Substitutions in a minibinder against ribosomal silencing factor RsfS

The binder covers a patch of RsfS where strands, a helical stretch and neighboring loops meet, a surface of aromatic and aliphatic side chains bordered by charged ones. The structures and the effects on binding described here all come from modeling, and none has been tested experimentally.

The target sequence is MESLEIAKIAAQTAHEVKADDVLILDVRDMTTVCDYFVIASAPTRIQTKDIARKMEQALEIEGVAKSRIQGRDEASWILLDYGMVVLHVFLTQEREFYDLEGRWSDAEIIFDSNTLSV

The starting binder, 93 residues long, is SKKKKRITKILKQLITVAIIVVVRAQVPSPDGDTSQDAEAIASLKKYIKEAEDILQQAKDAKIDLPEDIKMMKDLLAKMKELLKLHQEHLAAN

This is the structural model for those sequences.
Amino acid sequence: MESLEIAKIAAQTAHEVKADDVLILDVRDMTTVCDYFVIASAPTRIQTKDIARKMEQALEIEGVAKSRIQGRDEASWILLDYGMVVLHVFLTQEREFYDLEGRWSDAEIIFDSNTLSV
Amino acid sequence: SKKKKRITKILKQLITVAIIVVVRAQVPSPDGDTSQDAEAIASLKKYIKEAEDILQQAKDAKIDLPEDIKMMKDLLAKMKELLKLHQEHLAAN
């Protein structure tokens, strides 16, 4: 499965389960570590865990290999590494603190849940 | 200045990259499977070098981002630890 398709499934899943401010950043021209970041947040640790679990389930259904994961227990910043796609599920205040979208402000935004048609 | 802005951007971006590199370079498998060691070693060496370079550039340019600098130094130390573990695992198997 292409890396962009993985990113879109993850982002759409996060949006469907009501994650806040879901973004896909195209980082291919800025780093060799991966192709895309998917960034989402929620106001509670329970919600961040649920978003990450739902993303994992959706990708498993599509036959995508299991991620390497960090931060699931604390749930303030959950990182799921799918190789060429890296998912970041933040507690809202942690997202503001780390400011990944600011750090990567030159990256093209491919998906933004705030600009989707209703 | 443009030079300080560039160094700041690189430092901030490399922190994100180094976190990913650390996650990928998990402690080597105890069953003797060395198939991932070469890739982890190559990646760690690359990003250790980049972290050392950007920290030196930040020092020379007197960049005032103490939390980012501390975070990068902590990540650099972790990458060096992981590099040693993967090198030892590869050599033993």
């Amino acid at each position: 499965m292409e890396s962009l398709e993985i990113a879109k499934i993850a982002a759409q899943t996060a949006h469907e389960v009501k994650a806040d401010d879901v973004l896909i950043l195209d980082v291919r021209d800025m780093t060799t570590v991966c192709d895309y970041f998917v960034i989402a947040s929620a106001p509670t640790r329970i919600q961040t865990k649920d978003i990450a679990r739902k993303m994992e389930q959706a990708l498993e259904i599509e036959g995508v290999a299991k991620s390497r994961i960090q931060g699931r227990d604390e749930a303030s910043w959950i990182l799921l590494d799918y190789g060429m796609v890296v998912l970041h599920v933040f507690l809202t205040q942690e997202r503001e603190f780390y400011d990944l979208e600011g750090r990567w402000s030159d990256a093209e935004i491919i998906f933004d849940s705030n600009t989707l048609s209703v | 200045s443009k030079k300080k802005k560039r160094i700041t951007k690189i430092l901030k971006q490399l922190i994100t990259v180094a976190i990913i590199v650390v996650v990928r370079a998990q402690v080597p498998s105890p069953d003797g499977d060395t198939s991932q060691d070469a890739e982890a070693i190559a990646s760690l060496k690359k990003y250790i070098k980049e972290a050392e370079d950007i920290l030196q550039q930040a020092k020379d340019a007197k960049i005032d981002l103490p939390e980012d600098i501390k975070m990068m130094k902590d990540l650099l130390a972790k990458m060096k630890e992981l590099l040693k573990l993967h090198q030892e695992h590869l050599a033993a198997n």

The binder's first helix lies across this patch, running from the target's Asp106 and Arg103, past Trp104 and Phe37, to Arg68 and Asp81. The second helix meets the target loop around Thr32, and the third approaches the target's Tyr98 and Arg103. Each mutant is made from, and compared with, the template, meaning the best design up to that point.

Q13I, in the first helix, is predicted to be beneficial. The binder's Gln13 lies against the target's Arg103 and Trp104 and hydrogen bonds to the Arg103 backbone. Isoleucine gives up the Arg103 contacts, keeps Trp104 and reaches the target's Met30. Nonpolar packing between a methionine and a tryptophan appears to be worth more here than the hydrogen bond. This mutant becomes the template.

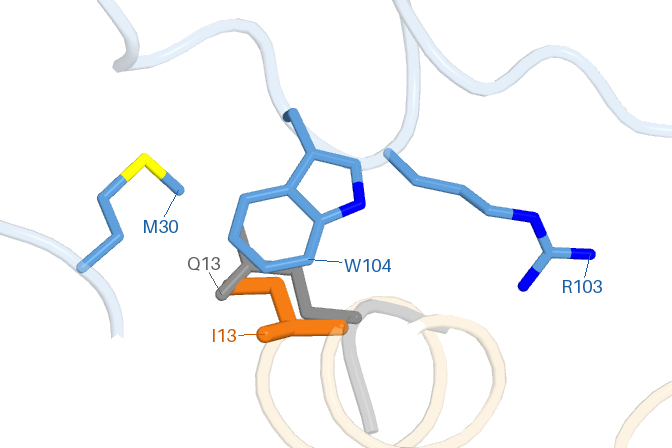
Q13I with the target's Met30, Arg103 and Trp104, showing the old side chain in gray, the new one in orange and target residues in blue. Dashes in these pictures mark polar contacts in a single prediction; the text goes by what most predictions agree on, which may be fewer bonds.

D68P, in the third helix, is predicted to be strongly deleterious. The binder's Asp68 forms a salt bridge with the target's Arg103, whereas proline has no stable partner. Contacts shift along the first helix too: binder Lys12 loses its hydrogen bond to the Arg103 backbone, Thr16 its bond to target Trp104, and Ile13 its contact with target Met30. New packing elsewhere does not compensate. Both the missing charge and proline's tendency to distort helices may contribute.

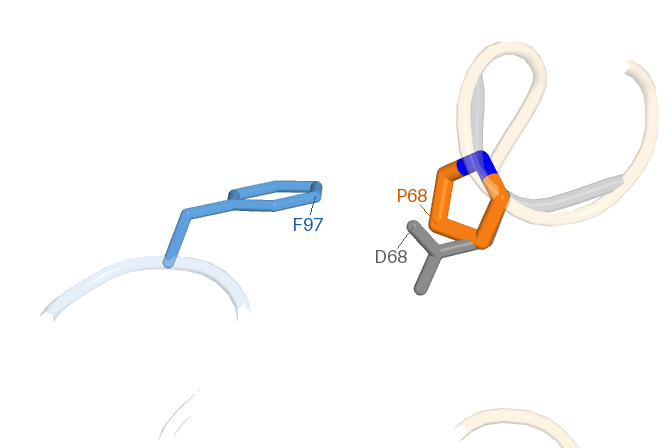
D68P near the target's Phe97, with the old binder superposed on the new pose.

For I13A+Q26N, the prediction is strongly deleterious, and the binder cannot be placed reliably on the target. Alanine removes most of the side chain that contacts the target's Met30 and Trp104, while binder Gln26, in a loop, has no persistent target contact in this template. That makes position 13 the likelier cause, though the pair cannot be separated.

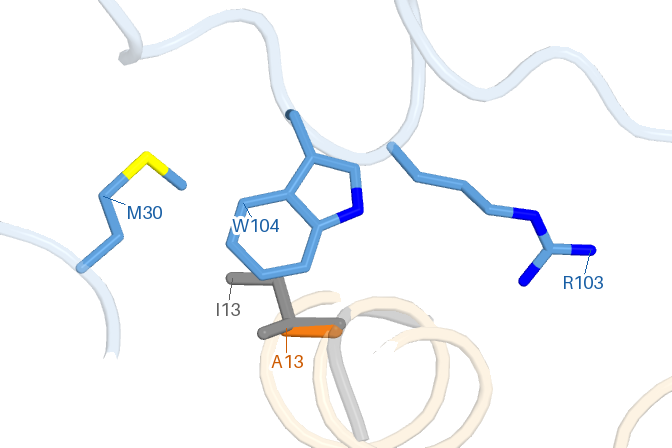
I13A, superposed on the template's pose, with the target's Met30, Arg103 and Trp104.

I19V+R24Y is also predicted to be strongly deleterious, leaving no dependable model of the complex. In the template, binder Ile19 rests on the target's Trp77. Binder Arg24 forms a salt bridge with target Asp81 and hydrogen bonds to the backbone of target Val33 and Gly83, with a further backbone-mediated bond to target Arg68. Valine has less reach, and tyrosine has neither arginine's charge nor its array of donors, so either substitution could be responsible.

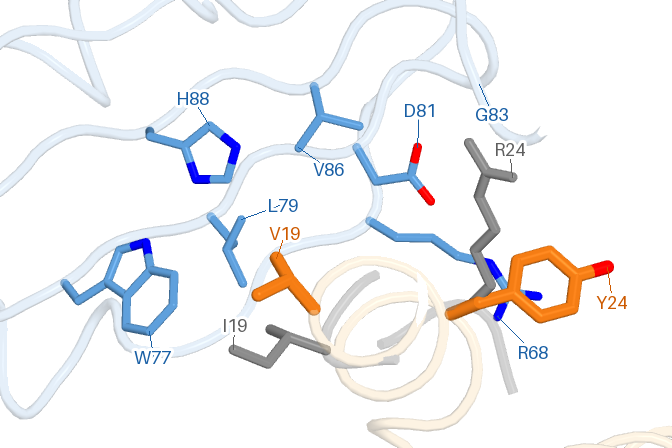
I19V+R24Y with target residues including Arg68, Trp77, Asp81 and Gly83.

The model rates M71I as deleterious. From the third helix, the binder's Met71 reaches the ring of the target's Tyr98, and isoleucine fails to hold that contact. Both are hydrophobic, so the difference is probably methionine's length and flexibility.

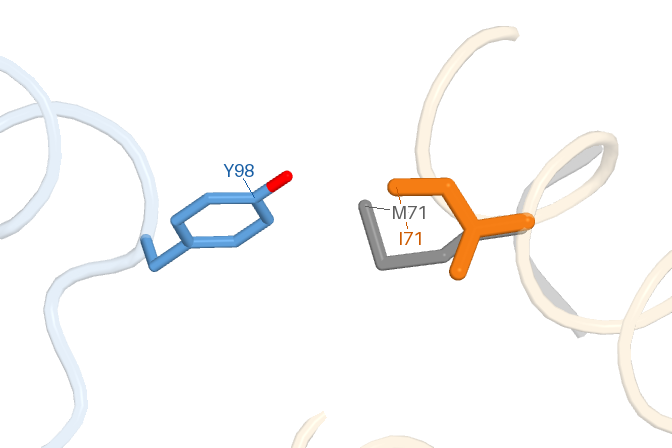
M71I beside the target's Tyr98.

K12Y, in the first helix, is expected to be strongly deleterious. The binder's Lys12 lies along the target's Arg103 and hydrogen bonds to its backbone, despite the like charges. Tyrosine keeps the packing but not the bond. Binder Thr16 also loses contact with target Leu100, and binder Met71 with target Tyr98, suggesting that the ring disturbs the neighboring fit.

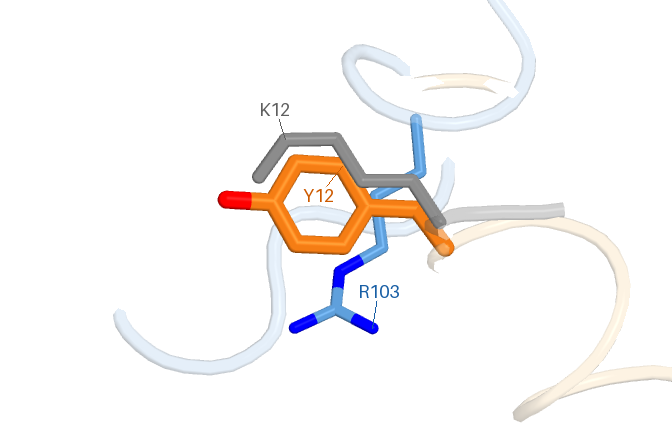
K12Y beside the target's Arg103.

With K12L, the predicted effect is deleterious, though less so than with tyrosine. Leucine also lies against the target's Arg103 without the backbone hydrogen bond, but the surrounding contacts survive. Relieving the charge repulsion apparently does not repay the loss of that bond.

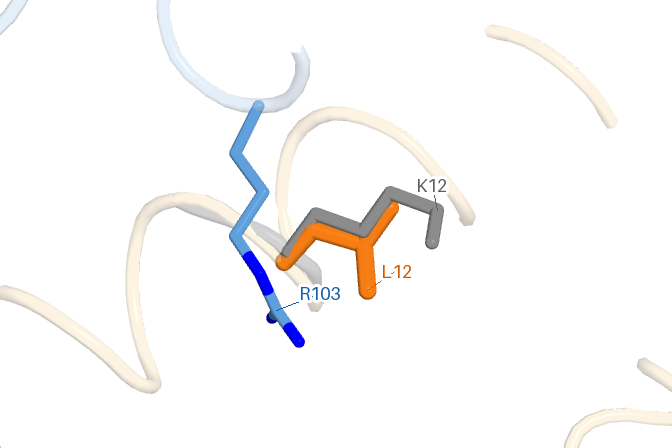
K12L beside the target's Arg103.

R24M is predicted to be strongly deleterious, with no trustworthy binding pose. Methionine is long and flexible like arginine, but it cannot pair with the target's Asp81 or donate hydrogen bonds to the backbone at target Val33 and Gly83. This isolates position 24 and suggests that its polar interactions anchor this end of the first helix.

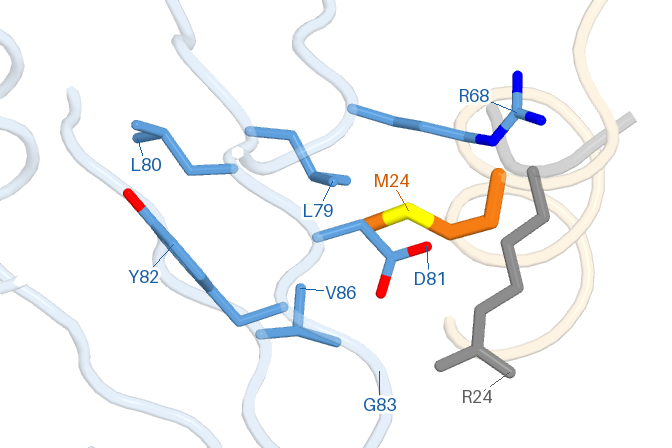
R24M, superposed on the template's pose, with target residues including Arg68, Leu79, Asp81 and Gly83.

E67A, in the third helix, comes out neutral in the prediction. The binder's Glu67 only grazes the target's Phe97, and alanine makes no lasting contact, so little seems to be lost. The template keeps its glutamate.

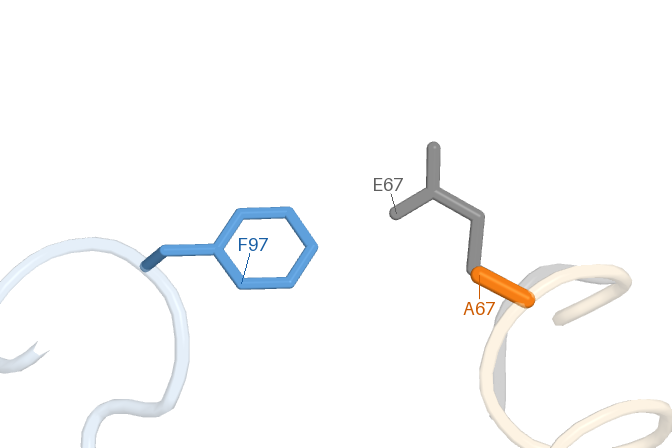
E67A near the target's Phe97.

The computed effect of K9Y is strongly deleterious. Early in the first helix, binder Lys9 forms a salt bridge with the target's Asp106. Tyrosine replaces this with packing against Asp106 and target Met30. Meanwhile, binder Lys12 loses its bond to the target's Arg103 backbone, and binder Val23 and Arg24 lose packing with target Arg68 and Gly83, respectively. The charge pair may help hold the whole helix in register.

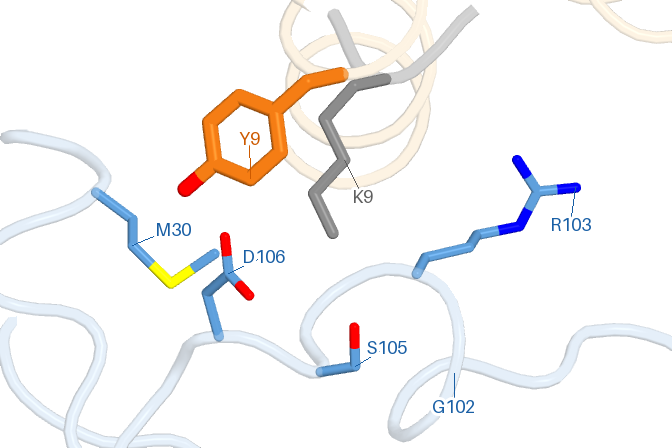
K9Y with target residues including Met30, Arg103 and Asp106.

R24K+E67R is predicted to be strongly deleterious, and the binding geometry becomes uncertain. Lysine retains the positive charge facing the target's Asp81, but its single amino group is unlikely to reproduce the hydrogen bonds of arginine's broad guanidinium. That fits the other substitutions at binder position 24, although the charge reversal at position 67, near the target's Phe97, may share the blame.

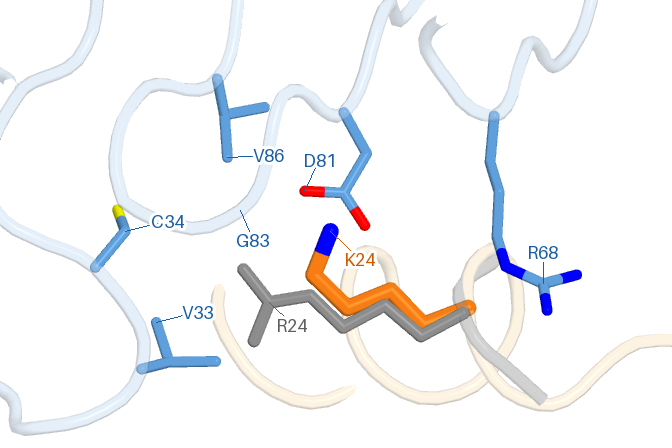
R24K, superposed on the template's pose, with target residues including Val33, Arg68, Asp81 and Gly83.

V27G+L75V is predicted to be beneficial. Neither binder position, 27 in the loop after the first helix or 75 in the third helix, touches the target consistently before or after substitution, so their contacts do not explain the gain. A freer loop or altered packing within the binder is possible. Both substitutions pass into the new template.

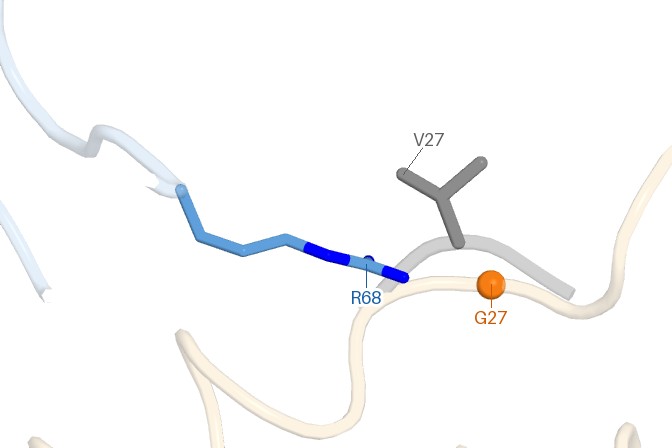
V27G near the target's Arg68.

For K12D+V17L, the modeled outcome is strongly deleterious. Aspartate at binder position 12 gains a salt bridge with the target's Arg103 but, like tyrosine and leucine, loses the backbone hydrogen bond. Leucine at 17 keeps valine's contacts with target Val33 and Trp104 and adds Thr31. Binder Gln26, which in this template rests against target Arg68, trades that packing for a backbone hydrogen bond. The lost bond at 12 is a plausible cause, but crowding by the larger leucine cannot be excluded.

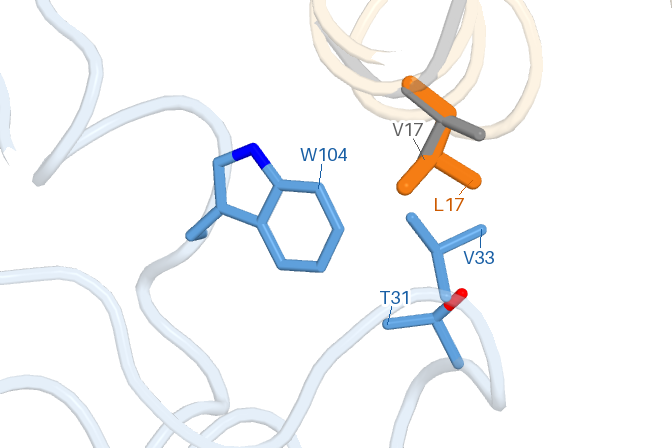
V17L with the target's Thr31, Val33 and Trp104.

Q26W, in the binder's loop, is predicted to be strongly deleterious. Glutamine's packing against the target's Arg68 gives way to a backbone hydrogen bond with that residue, and binder Met71 picks up target Phe97. These changes do not readily account for so large a penalty; the bulky indole may simply suit the loop poorly.

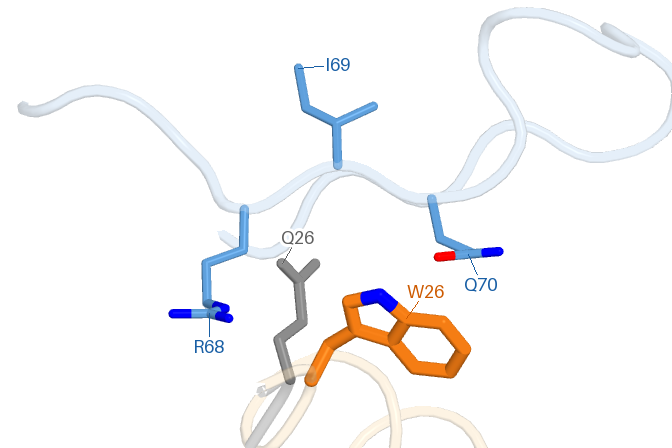
Q26W with the target's Arg68, Ile69 and Gln70.

The prediction for T16E is strongly deleterious, with no convincing placement of the binder. In the middle of the first helix, Thr16 nestles among the target's Phe37, Leu100 and Trp104 and hydrogen bonds to the tryptophan. Glutamate would push a longer, charged side chain into this largely nonpolar pocket, probably at a cost in both fit and desolvation.

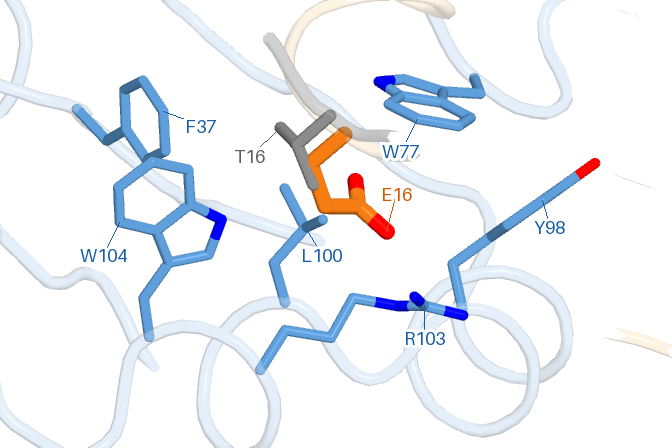
T16E, superposed on the template's pose, with target residues including Phe37, Tyr98, Leu100 and Trp104.

E67Y is predicted to be beneficial. Where the binder's glutamate only brushes the target's Phe97, tyrosine packs against it, and binder Thr16 gains a hydrogen bond to target Tyr98. Since alanine at 67 is neutral in the model, the gain likely comes from adding the aromatic ring rather than removing the charge. The substitution joins the template.

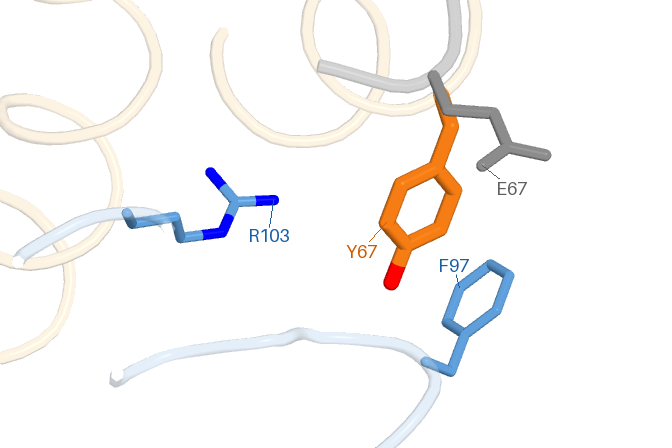
E67Y with the target's Phe97 and Arg103.

V23L+Y47L is expected to be strongly deleterious, and the model no longer settles on a reliable complex. Binder Val23 fits against the target's Arg68, Ile69, Gln70 and Leu79, while Tyr47, in the second helix, leans on target Val33. Leucine could be too large at the first site or a poor replacement for the ring at the second; the pair does not distinguish these.

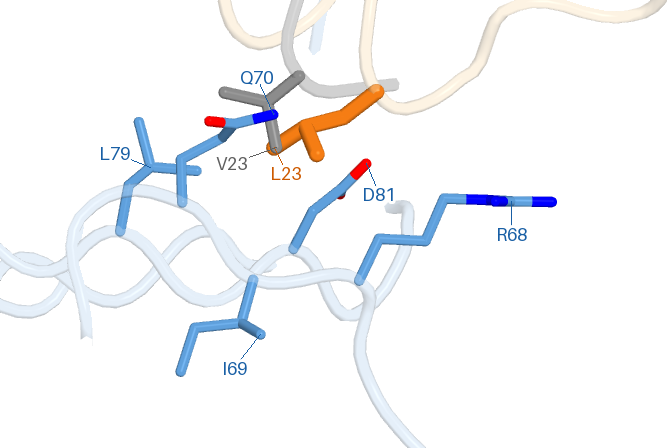
V23L with the target's Arg68, Ile69, Gln70, Leu79 and Asp81.

The best design overall carries Q13I+V27G+E67Y+L75V. It is predicted to be a large improvement on the start, and its interface is modeled with confidence.

Its sequence is SKKKKRITKILKILITVAIIVVVRAQGPSPDGDTSQDAEAIASLKKYIKEAEDILQQAKDAKIDLPYDIKMMKDVLAKMKELLKLHQEHLAAN

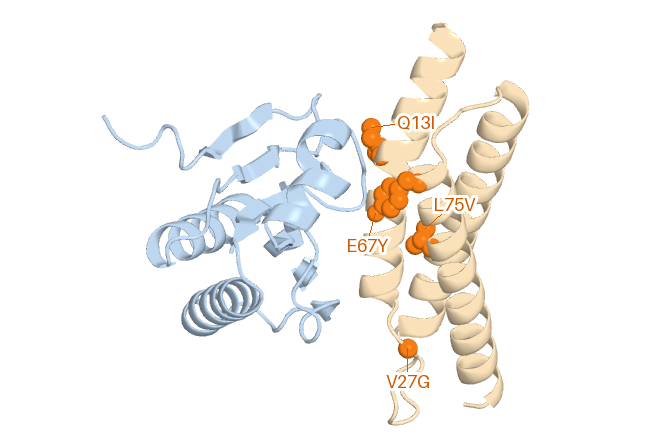
The final complex, with the target in pale blue, the binder in pale orange and side chains that differ from the start as orange spheres.

Against this surface, the predictions favor a helix with a largely nonpolar center and specific polar contacts at both ends. In the center, they favor isoleucine at binder position 13 for the target's Met30 and Trp104, and a small, uncharged hydrogen-bonding threonine at 16. Binder Val17, Ile19, Ile20 and Val23 complete this face, though none is tested alone. At one end, the models prefer Arg24 for the target's Asp81 and nearby backbone; at the other, Lys9 for target Asp106 and Lys12 for the Arg103 backbone.

From the binder's third helix, the predictions favor an aromatic ring at 67 for target Phe97, a long, flexible methionine at 71 for target Tyr98, and keeping Asp68 opposite target Arg103. Gly27 and Val75 are favored as a pair, for reasons that remain unclear. The models argue against charge in the pocket at 16, proline at 68, tryptophan at 26, and exchanging the basic side chains at 9, 12 or 24 for hydrophobic or aromatic ones.